Nanobody edits against an RsmB/NOP-type methyltransferase domain, mutant by mutant

The target is a SAM-dependent MTase RsmB/NOP-type domain-containing protein from unclassified Desulfobacteraceae.

Target sequence: MTGPRKAKLVELQKRTILRGYDLLKVKGTMVYATCTYHPLENEAVVDYLLKNREAELLPIETGPAGEPGLTQWQKEHYDRSLQKTVRFYPHRLDSVGFFMARIGKPG

Starting nanobody, numbered sequentially along the chain: QVQLVESGGGLVQAGGSLRLSCAASGITDSIRLDAWYRQDPGKQRALVARINSGGFTRYDDSVKGRFTISRDNAKNTVHLQMNSLKPEDTAVYYCNAFDNRTPQDYWGQGTQVTVSS

Predicted complex (target, then binder):
């Protein structure tokens, strides 16, 4: 996926994550997951949520299979809590998810 | 070289107030002051307050409504306004910064807060 099409997808992902969060009950949780590893579709979208809502990231227990999400990509600096998100690399997986974030609405 | 220096601690009577300040030097655009922790003797450091990249704050339940974290990115400072202090708030207070690049934490030397009854 390239330039203009990726920008449109990322804008949709941002709108979708906000809508999903707003529908959560207090103390509810949700998962944001994609089948890609590009930071613009993953950490950047979750960081956008964190900058626009009082959301928190919750730990995900994956054992040795997952790696922490990025807190920086190129010139973008993401919230430190993105270390609680998980990346799964395609060559190591029998699954469809490349990125997962567990998101809570605090009380 | 990143250095964090806390100030504003001291002895205060219960019910009083203190304002802690933390100044950072050697900060780059990947490093941000974002938290205060405290440590009781013989215990681990525990989070007191955090301010995230969007400006949202989180507090330990024991300090909610009494403490306020604030950050001035232009001056590379973070503050903790502590009101209605209790003897239980007696601890060494540390400011904390996070480096997005590495990633890793940086700590100050700590400032003692002692609340007498």

Every structure and every binding outcome below was computed, and nothing here was measured at the bench.

1. The first mutant carried D29S and S53I on the starting design. Verdict: predicted to be stabilizing for binding, by a clear margin, so it became the working design. Binder residue 29 is in CDR1, where D29 had made a backbone H-bond to target H77; S29 only grazed that histidine. Binder residue 53 is in CDR2. S53 had H-bonded to target D79 through both its backbone and its side chain. I53 kept the backbone H-bond and also packed against target D47, K51, Y78 and D79. The broader nonpolar contact of isoleucine probably helped, though the two edits were not tested apart.

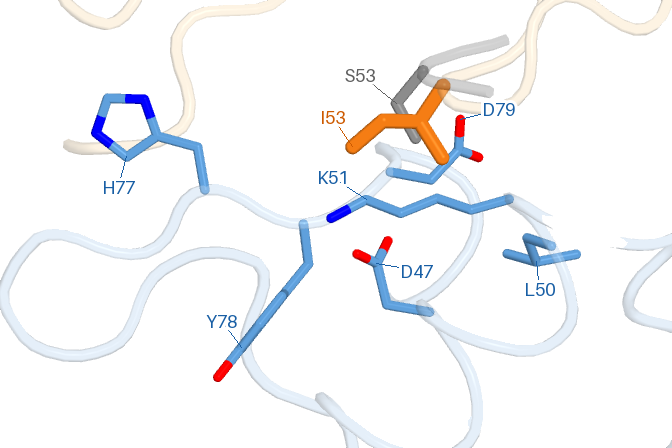
S53I in close-up, with the old side chain in gray, the new one in orange and target residues D47, L50, K51, H77, Y78 and D79 in blue. Only one of the repeated predictions is pictured each time, with dashes for its possible hydrogen bonds; the description keeps to bonds found in a majority of the models.

2. Next came S29D and I53R. Our model estimated that the pair diminished binding, so the working design stayed as it was. D29 was the original residue, and its backbone H-bond to target H77 came back. R53 looked busy on paper: a salt bridge with target D47, an H-bond to the backbone of H77, and packing on H77 and Y78. But it also sat near target K51, another positive charge, and it lost the isoleucine's contact with D79. That like-charge clash may be part of the cost. More polar contacts did not add up to a better predicted binder here.

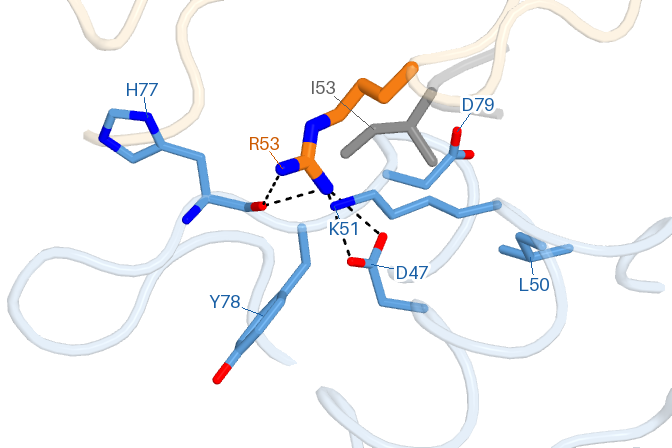
I53R in close-up, with target residues D47, L50, K51, H77, Y78 and D79 drawn.

3. This mutant combined D34E in CDR1 with F56M in CDR2. Relative to the working design, the edits were predicted to make the binder a poorer binder of the target, and they were dropped. D34 had formed a salt bridge with target R80. E34 has the same charge on a longer side chain, yet it hardly met R80 at all. F56 had packed on target N52, R53 and E54, and M56 kept only the last two. I53 moved as well, losing its contacts with target D47 and D79 and picking up H77. Binder residues N52 and R58 gained H-bonds to the backbone of target L50 and A55, respectively. The weakened D34–R80 pairing is a plausible reason for the drop, but F56M could share the blame.

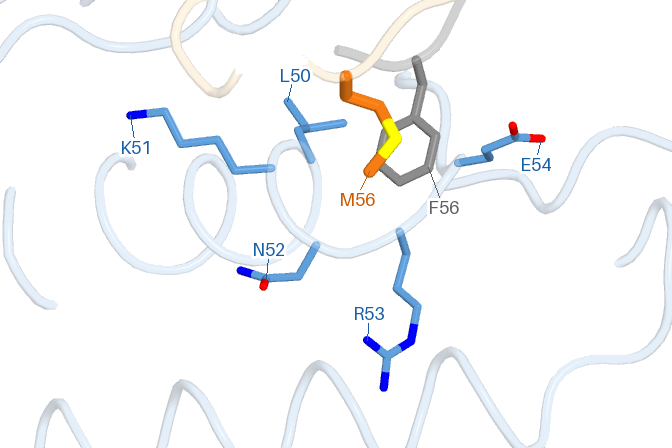
F56M in close-up, with target residues L50, K51, N52, R53 and E54 drawn.

4. Two CDR2 edits went in together, I53D and F56N. Verdict: predicted to be strongly destabilizing for binding, so the working design did not change. I53 had packed on target D47, K51, Y78 and D79, and F56 on target N52, R53 and E54. The model could not place the mutant reliably, so its new contacts can't be read. D53 would put a negative charge where the target already has two, D47 and D79, and that repulsion may have contributed. F56N also removed an aromatic ring, and the two effects can't be separated.

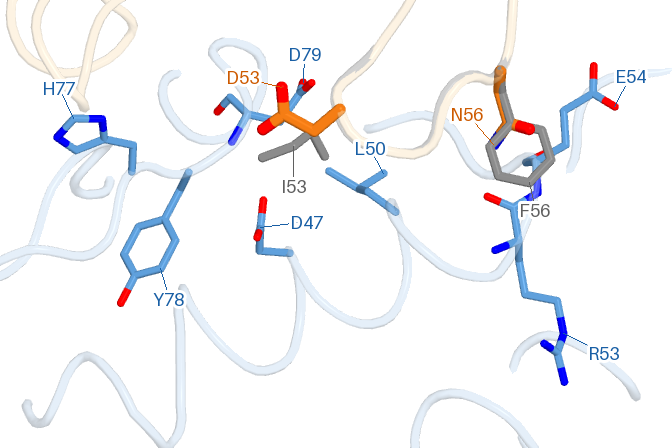
I53D and F56N, with the mutant laid onto the earlier design's pose and target residues D47, L50, R53, E54, H77, Y78 and D79 drawn.

5. The fifth mutant paired R58M in CDR2 with F98P in CDR3. Our model estimated that these edits greatly diminished binding, and neither was kept. R58 had made a salt bridge with target E56 and packed on P106. F98 had packed on target T71, R80 and Q83. No trustworthy placement came out for the mutant. Proline has no aromatic ring to cover the three residues F98 had touched, which may explain part of the loss. Methionine also gave up the positive charge facing E56, so the result belongs to the pair.

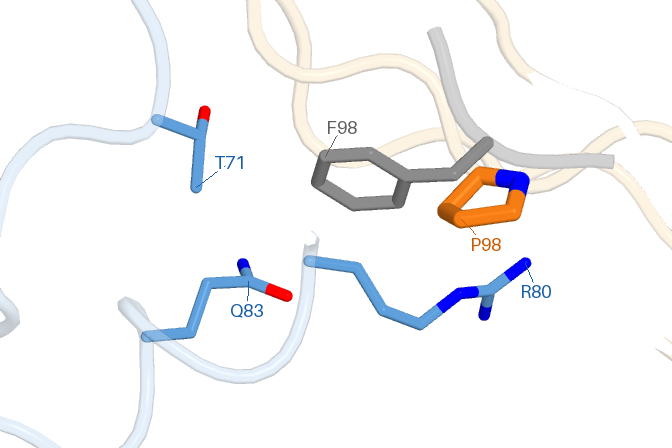
F98P, with the mutant laid onto the earlier design's pose and target residues T71, R80 and Q83 drawn.

6. Here both edits were in CDR3, N100G and D105A. Relative to the working design, they were predicted to make the binder a far poorer binder of the target, so they went no further. N100 had made a backbone H-bond to target T71, its side chain had H-bonded to the backbone of T71 and Y78, and it had packed on H77. D105 had held a salt bridge with target R80. Glycine has no side chain to H-bond with, and alanine has no charge to offer R80. Either loss could matter, and the model gave no dependable pose to help choose between them.

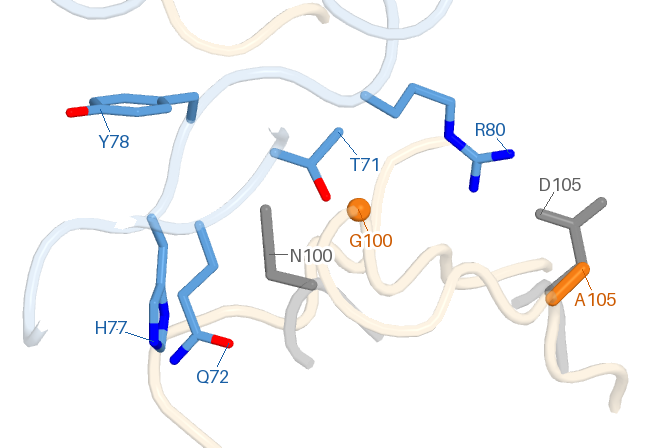
N100G and D105A, with the mutant laid onto the earlier design's pose and target residues T71, Q72, H77, Y78 and R80 drawn.

7. Two CDR1 edits came next, S30F and D34Q. Verdict: predicted to be strongly destabilizing for binding, and the working design stood. S30 had packed on target H77, while D34 had its salt bridge with target R80. The mutant's position on the target was too uncertain to interpret. Glutamine is polar but uncharged, so it can't form a salt bridge with R80, a likely contributor. S30F swapped a small side chain for a large one in the same mutant, so its share is unknown.

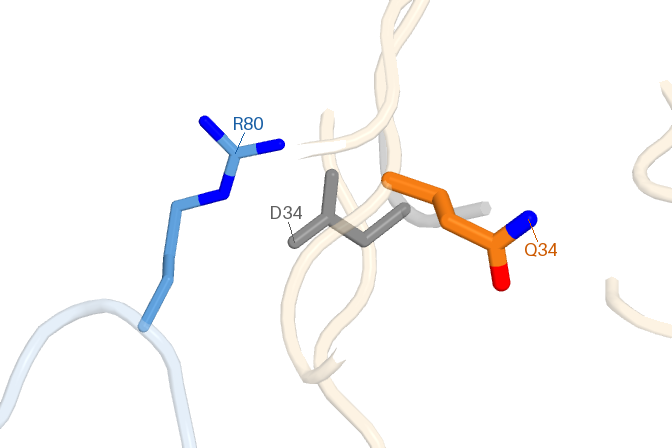
D34Q, with the mutant laid onto the earlier design's pose and target residue R80 drawn.

8. The next pair was N100S and Q104R, both in CDR3. Our model estimated that they boosted binding by a clear margin, and both were carried forward in a new working design. S100 kept the backbone H-bond to target T71, packed on T71 and H77, and H-bonded to H77. It gave up the asparagine side chain's H-bonds to the backbone of T71 and Y78. Residue 104 had no steady target contact before or after. The smaller serine may simply suit the spot better, but the contacts don't settle it, and Q104R can't be ruled out as a contributor.

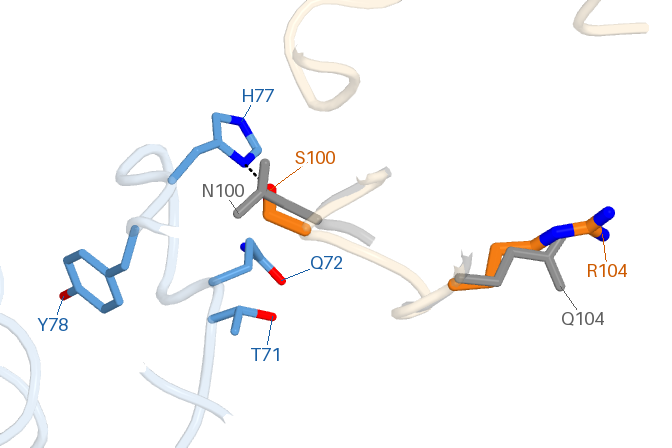
N100S and Q104R in close-up, with target residues T71, Q72, H77 and Y78 drawn.

9. This mutant carried I53S and S100N. Relative to the working design, it was predicted to be a far poorer binder of the target, so I53 and S100 stayed. Both edits restored starting residues. S53 again H-bonded to target D79 through backbone and side chain, but the packing on D47, K51 and Y78 was gone. N100 regained its side-chain H-bonds to the backbone of target T71 and Y78 and still packed on T71 and H77. Losing isoleucine's nonpolar surface is a reasonable suspect, and the result agrees with the two earlier gains without dividing the credit.

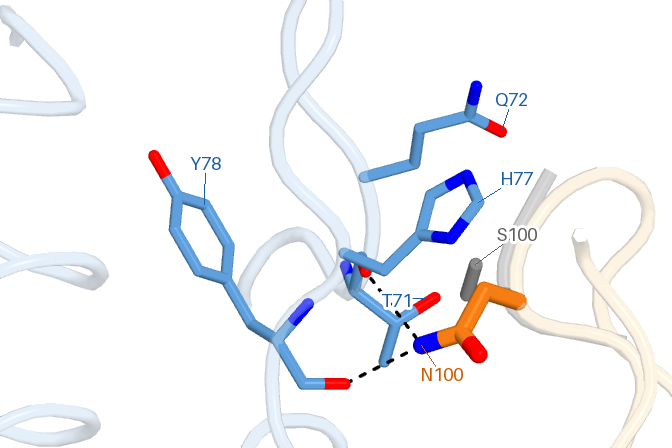
S100N in close-up, with target residues T71, Q72, H77 and Y78 drawn.

10. R58K in CDR2 went in with N96Q in CDR3. Verdict: predicted to be stabilizing for binding, by a clear margin, and the mutant became the working design. On contacts alone this is a surprise. R58 had a salt bridge with target E56 and packed on P106, whereas K58 only brushed E56. Q96 kept the H-bond to target R80 that N96 had made. Both edits were conservative: lysine stays positive, and glutamine is asparagine with a slightly longer side chain. The contacts don't explain the gain, and it can't be assigned to either edit.

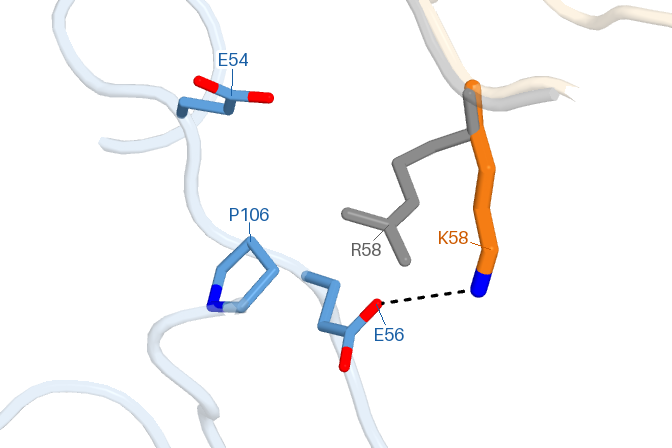
R58K in close-up, with target residues E54, E56 and P106 drawn.

11. The pair here was I53K in CDR2 and R101S in CDR3. Our model estimated that it greatly diminished binding, so the working design was left alone. I53 had its packing on target D47, K51, Y78 and D79, and R101 had packed on target Q72. No reliable pose was found for the mutant. Lysine puts a charged group in place of a nonpolar side chain, and close to target K51, which may have hurt. Serine is also much smaller than arginine, so R101S may have added to the damage.

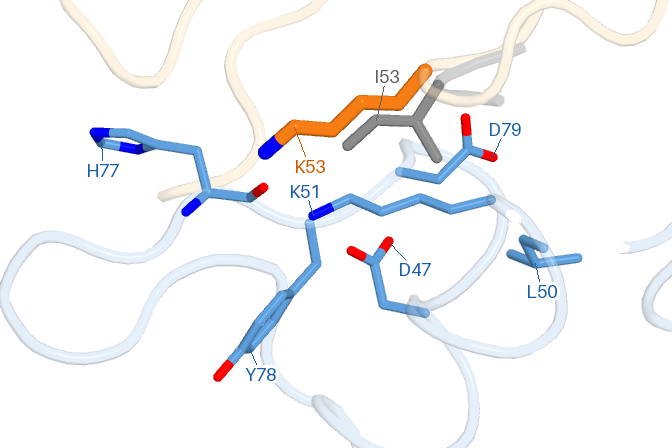
I53K, with the mutant laid onto the earlier design's pose and target residues D47, L50, K51, H77, Y78 and D79 drawn.

12. F56A and R101V were tried together. Relative to the working design, they were predicted to make the binder a far poorer binder of the target, and both were discarded. F56 had covered target N52, R53 and E54 from CDR2, and R101 had lain against target Q72 from CDR3. The mutant's placement was not clear enough to show what replaced those contacts. Alanine is far smaller than phenylalanine and has no ring, so lost contact area is a fair guess. Valine in place of arginine is a second possible cause.

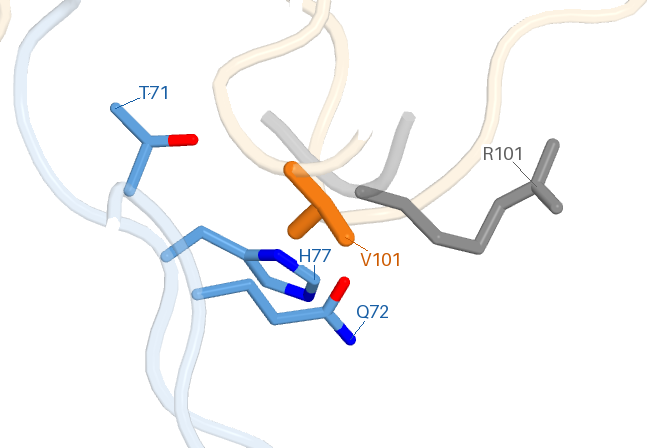
R101V, with the mutant laid onto the earlier design's pose and target residues T71, Q72 and H77 drawn.

13. The next mutant had F56L and S100T. Verdict: predicted to be strongly destabilizing for binding, with no change to the working design. Leucine is nonpolar like phenylalanine but lacks the aromatic ring that had packed on target N52, R53 and E54. Threonine is serine with one extra methyl group, at a position that had touched target T71 and H77. Both edits look mild, yet the model lost its confidence in where the binder sits. The missing ring may matter, but the contacts can't say which edit did more.

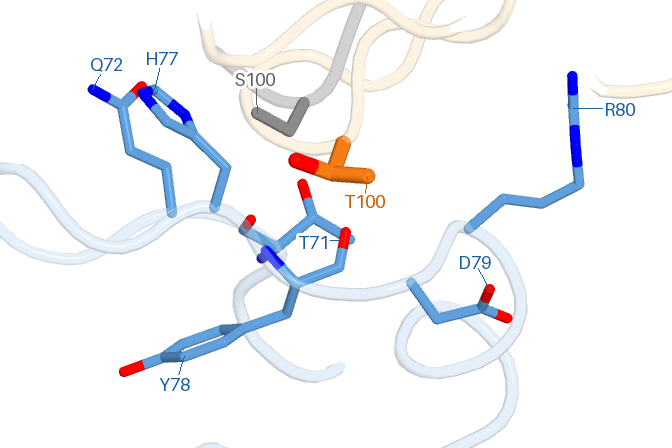
S100T, with the mutant laid onto the earlier design's pose and target residues T71, Q72, H77, Y78, D79 and R80 drawn.

14. G54A in CDR2 was combined with R101Y in CDR3. Our model estimated that the two greatly diminished binding, so G54 and R101 were retained. G54 had made only light contact with target L50 and K51. R101 had packed on target Q72. The prediction gave no pose worth reading. Tyrosine is large but uncharged, so loss of the arginine's positive charge is one possible factor. G54A adds only a methyl group, but its part in the result is unknown.

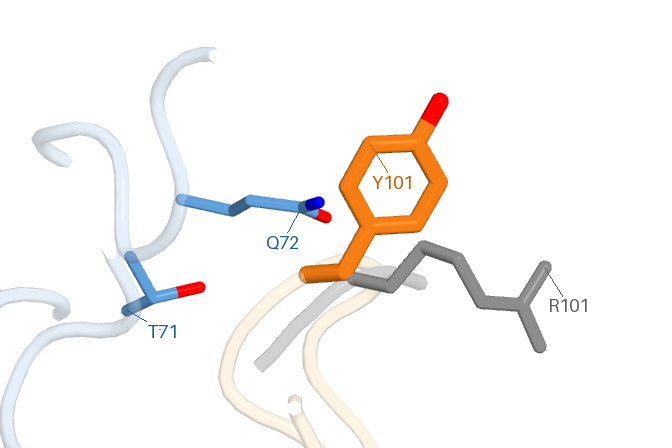
R101Y, with the mutant laid onto the earlier design's pose and target residues T71 and Q72 drawn.

15. This one joined K58S and S100T. Relative to the working design, the mutant was predicted to be a far poorer binder of the target, and it was set aside. The whole binder shifted on the target. S58 now packed on target P64, T100 touched only Y89, and that lightly, and I53 lost its packing on D47 and Y78. The T71 and H77 contacts of S100 were gone. The extra bulk of threonine may be poorly tolerated at position 100, but K58S also removed a positive charge, so the shift can't be pinned on one edit.

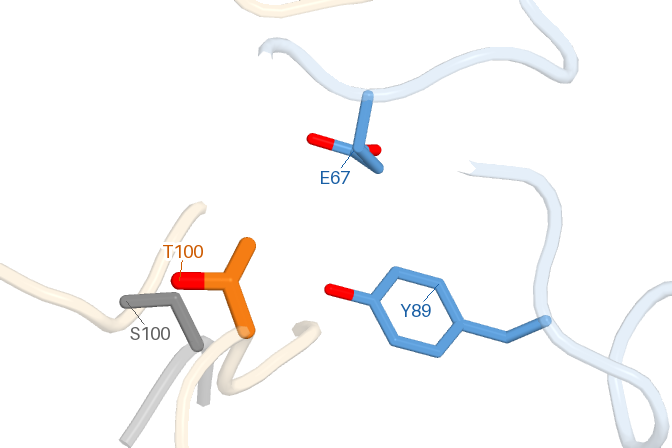
S100T, with the old binder laid onto the new pose and target residues E67 and Y89 drawn.

16. D34Q returned, this time with G54D. Verdict: predicted to be strongly destabilizing for binding, so the working design held. The model put the binder in a different pose, in which neither Q34 nor D54 had a steady contact with the target. D34's salt bridge with target R80 was therefore lost. Uncharged glutamine can't replace it, which probably contributed, as it may have when D34Q was paired with S30F. G54D added a negative charge in CDR2, and its own effect remains open.

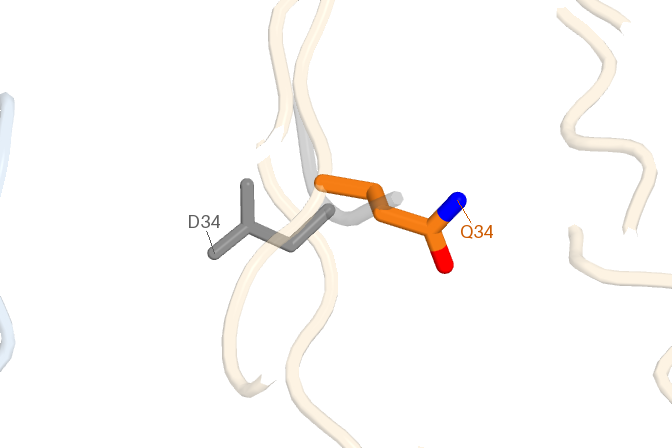
D34Q, with the old binder laid onto the new pose and no target residue close enough to be drawn.

17. The last mutant carried F56R and S100Y. Our model estimated that the edits greatly diminished binding, and the working design was unchanged. F56 had packed on target N52, R53 and E54, and S100 had H-bonded to and packed on target T71 and H77. Once more there was no dependable pose to inspect. Tyrosine is much larger than serine, so crowding at position 100 is a plausible cause. Arginine in place of the phenylalanine ring, close to target R53, is another.

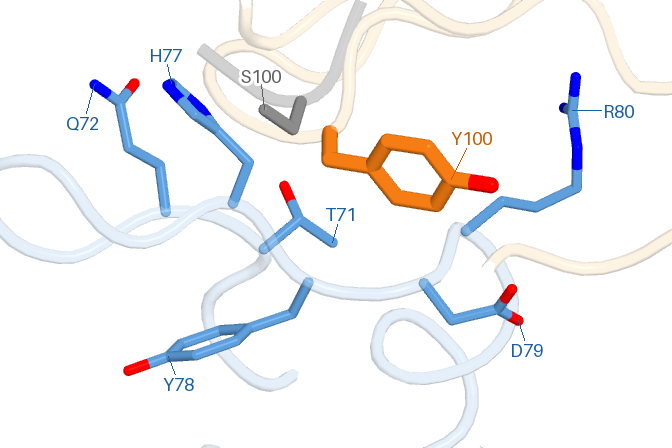
S100Y, with the mutant laid onto the earlier design's pose and target residues T71, Q72, H77, Y78, D79 and R80 drawn.

The best design overall was the mutant from paragraph 10, with D29S, S53I, R58K, N96Q, N100S and Q104R relative to the start. It was predicted to bind far better than the starting nanobody.

Final sequence: QVQLVESGGGLVQAGGSLRLSCAASGITSSIRLDAWYRQDPGKQRALVARINIGGFTKYDDSVKGRFTISRDNAKNTVHLQMNSLKPEDTAVYYCQAFDSRTPRDYWGQGTQVTVSS

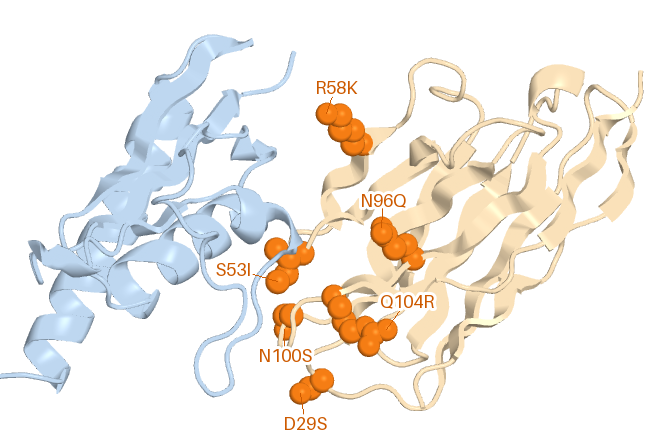
The whole final complex, with the target in pale blue, the binder in pale orange and the side chains that differ from the start as orange spheres.

So what does this target want from a binder? The predictions favor a nonpolar side chain at binder position 53, against target D47, K51, Y78 and D79. Isoleucine outranked serine, arginine, aspartate and lysine there, though always with a second edit present. At position 56 they favor keeping phenylalanine over target N52, R53 and E54: Met, Asn, Ala, Leu and Arg all came in mutants that ranked lower.

Target R80 appears to want negative charge. Keep D34, since Glu and Gln both appeared in poorer mutants, and keep D105, with the caution that D105A was tested only alongside N100G. Q96 adds an H-bond to R80. F98 packs on it too, and its one replacement, proline, did badly in a pair.

Position 100 seems to call for a small polar side chain near target T71 and H77. Serine did best, while Gly, Asn, Thr and Tyr all came in losing pairs. R101, against target Q72, is best left alone, as is G54, although neither was tested by itself. Position 58 accepted lysine, but mutants with Met or Ser there fell sharply.

Above all, avoid charge at position 53, loss of the ring at 56, loss of the acid at 34, and extra bulk at 100.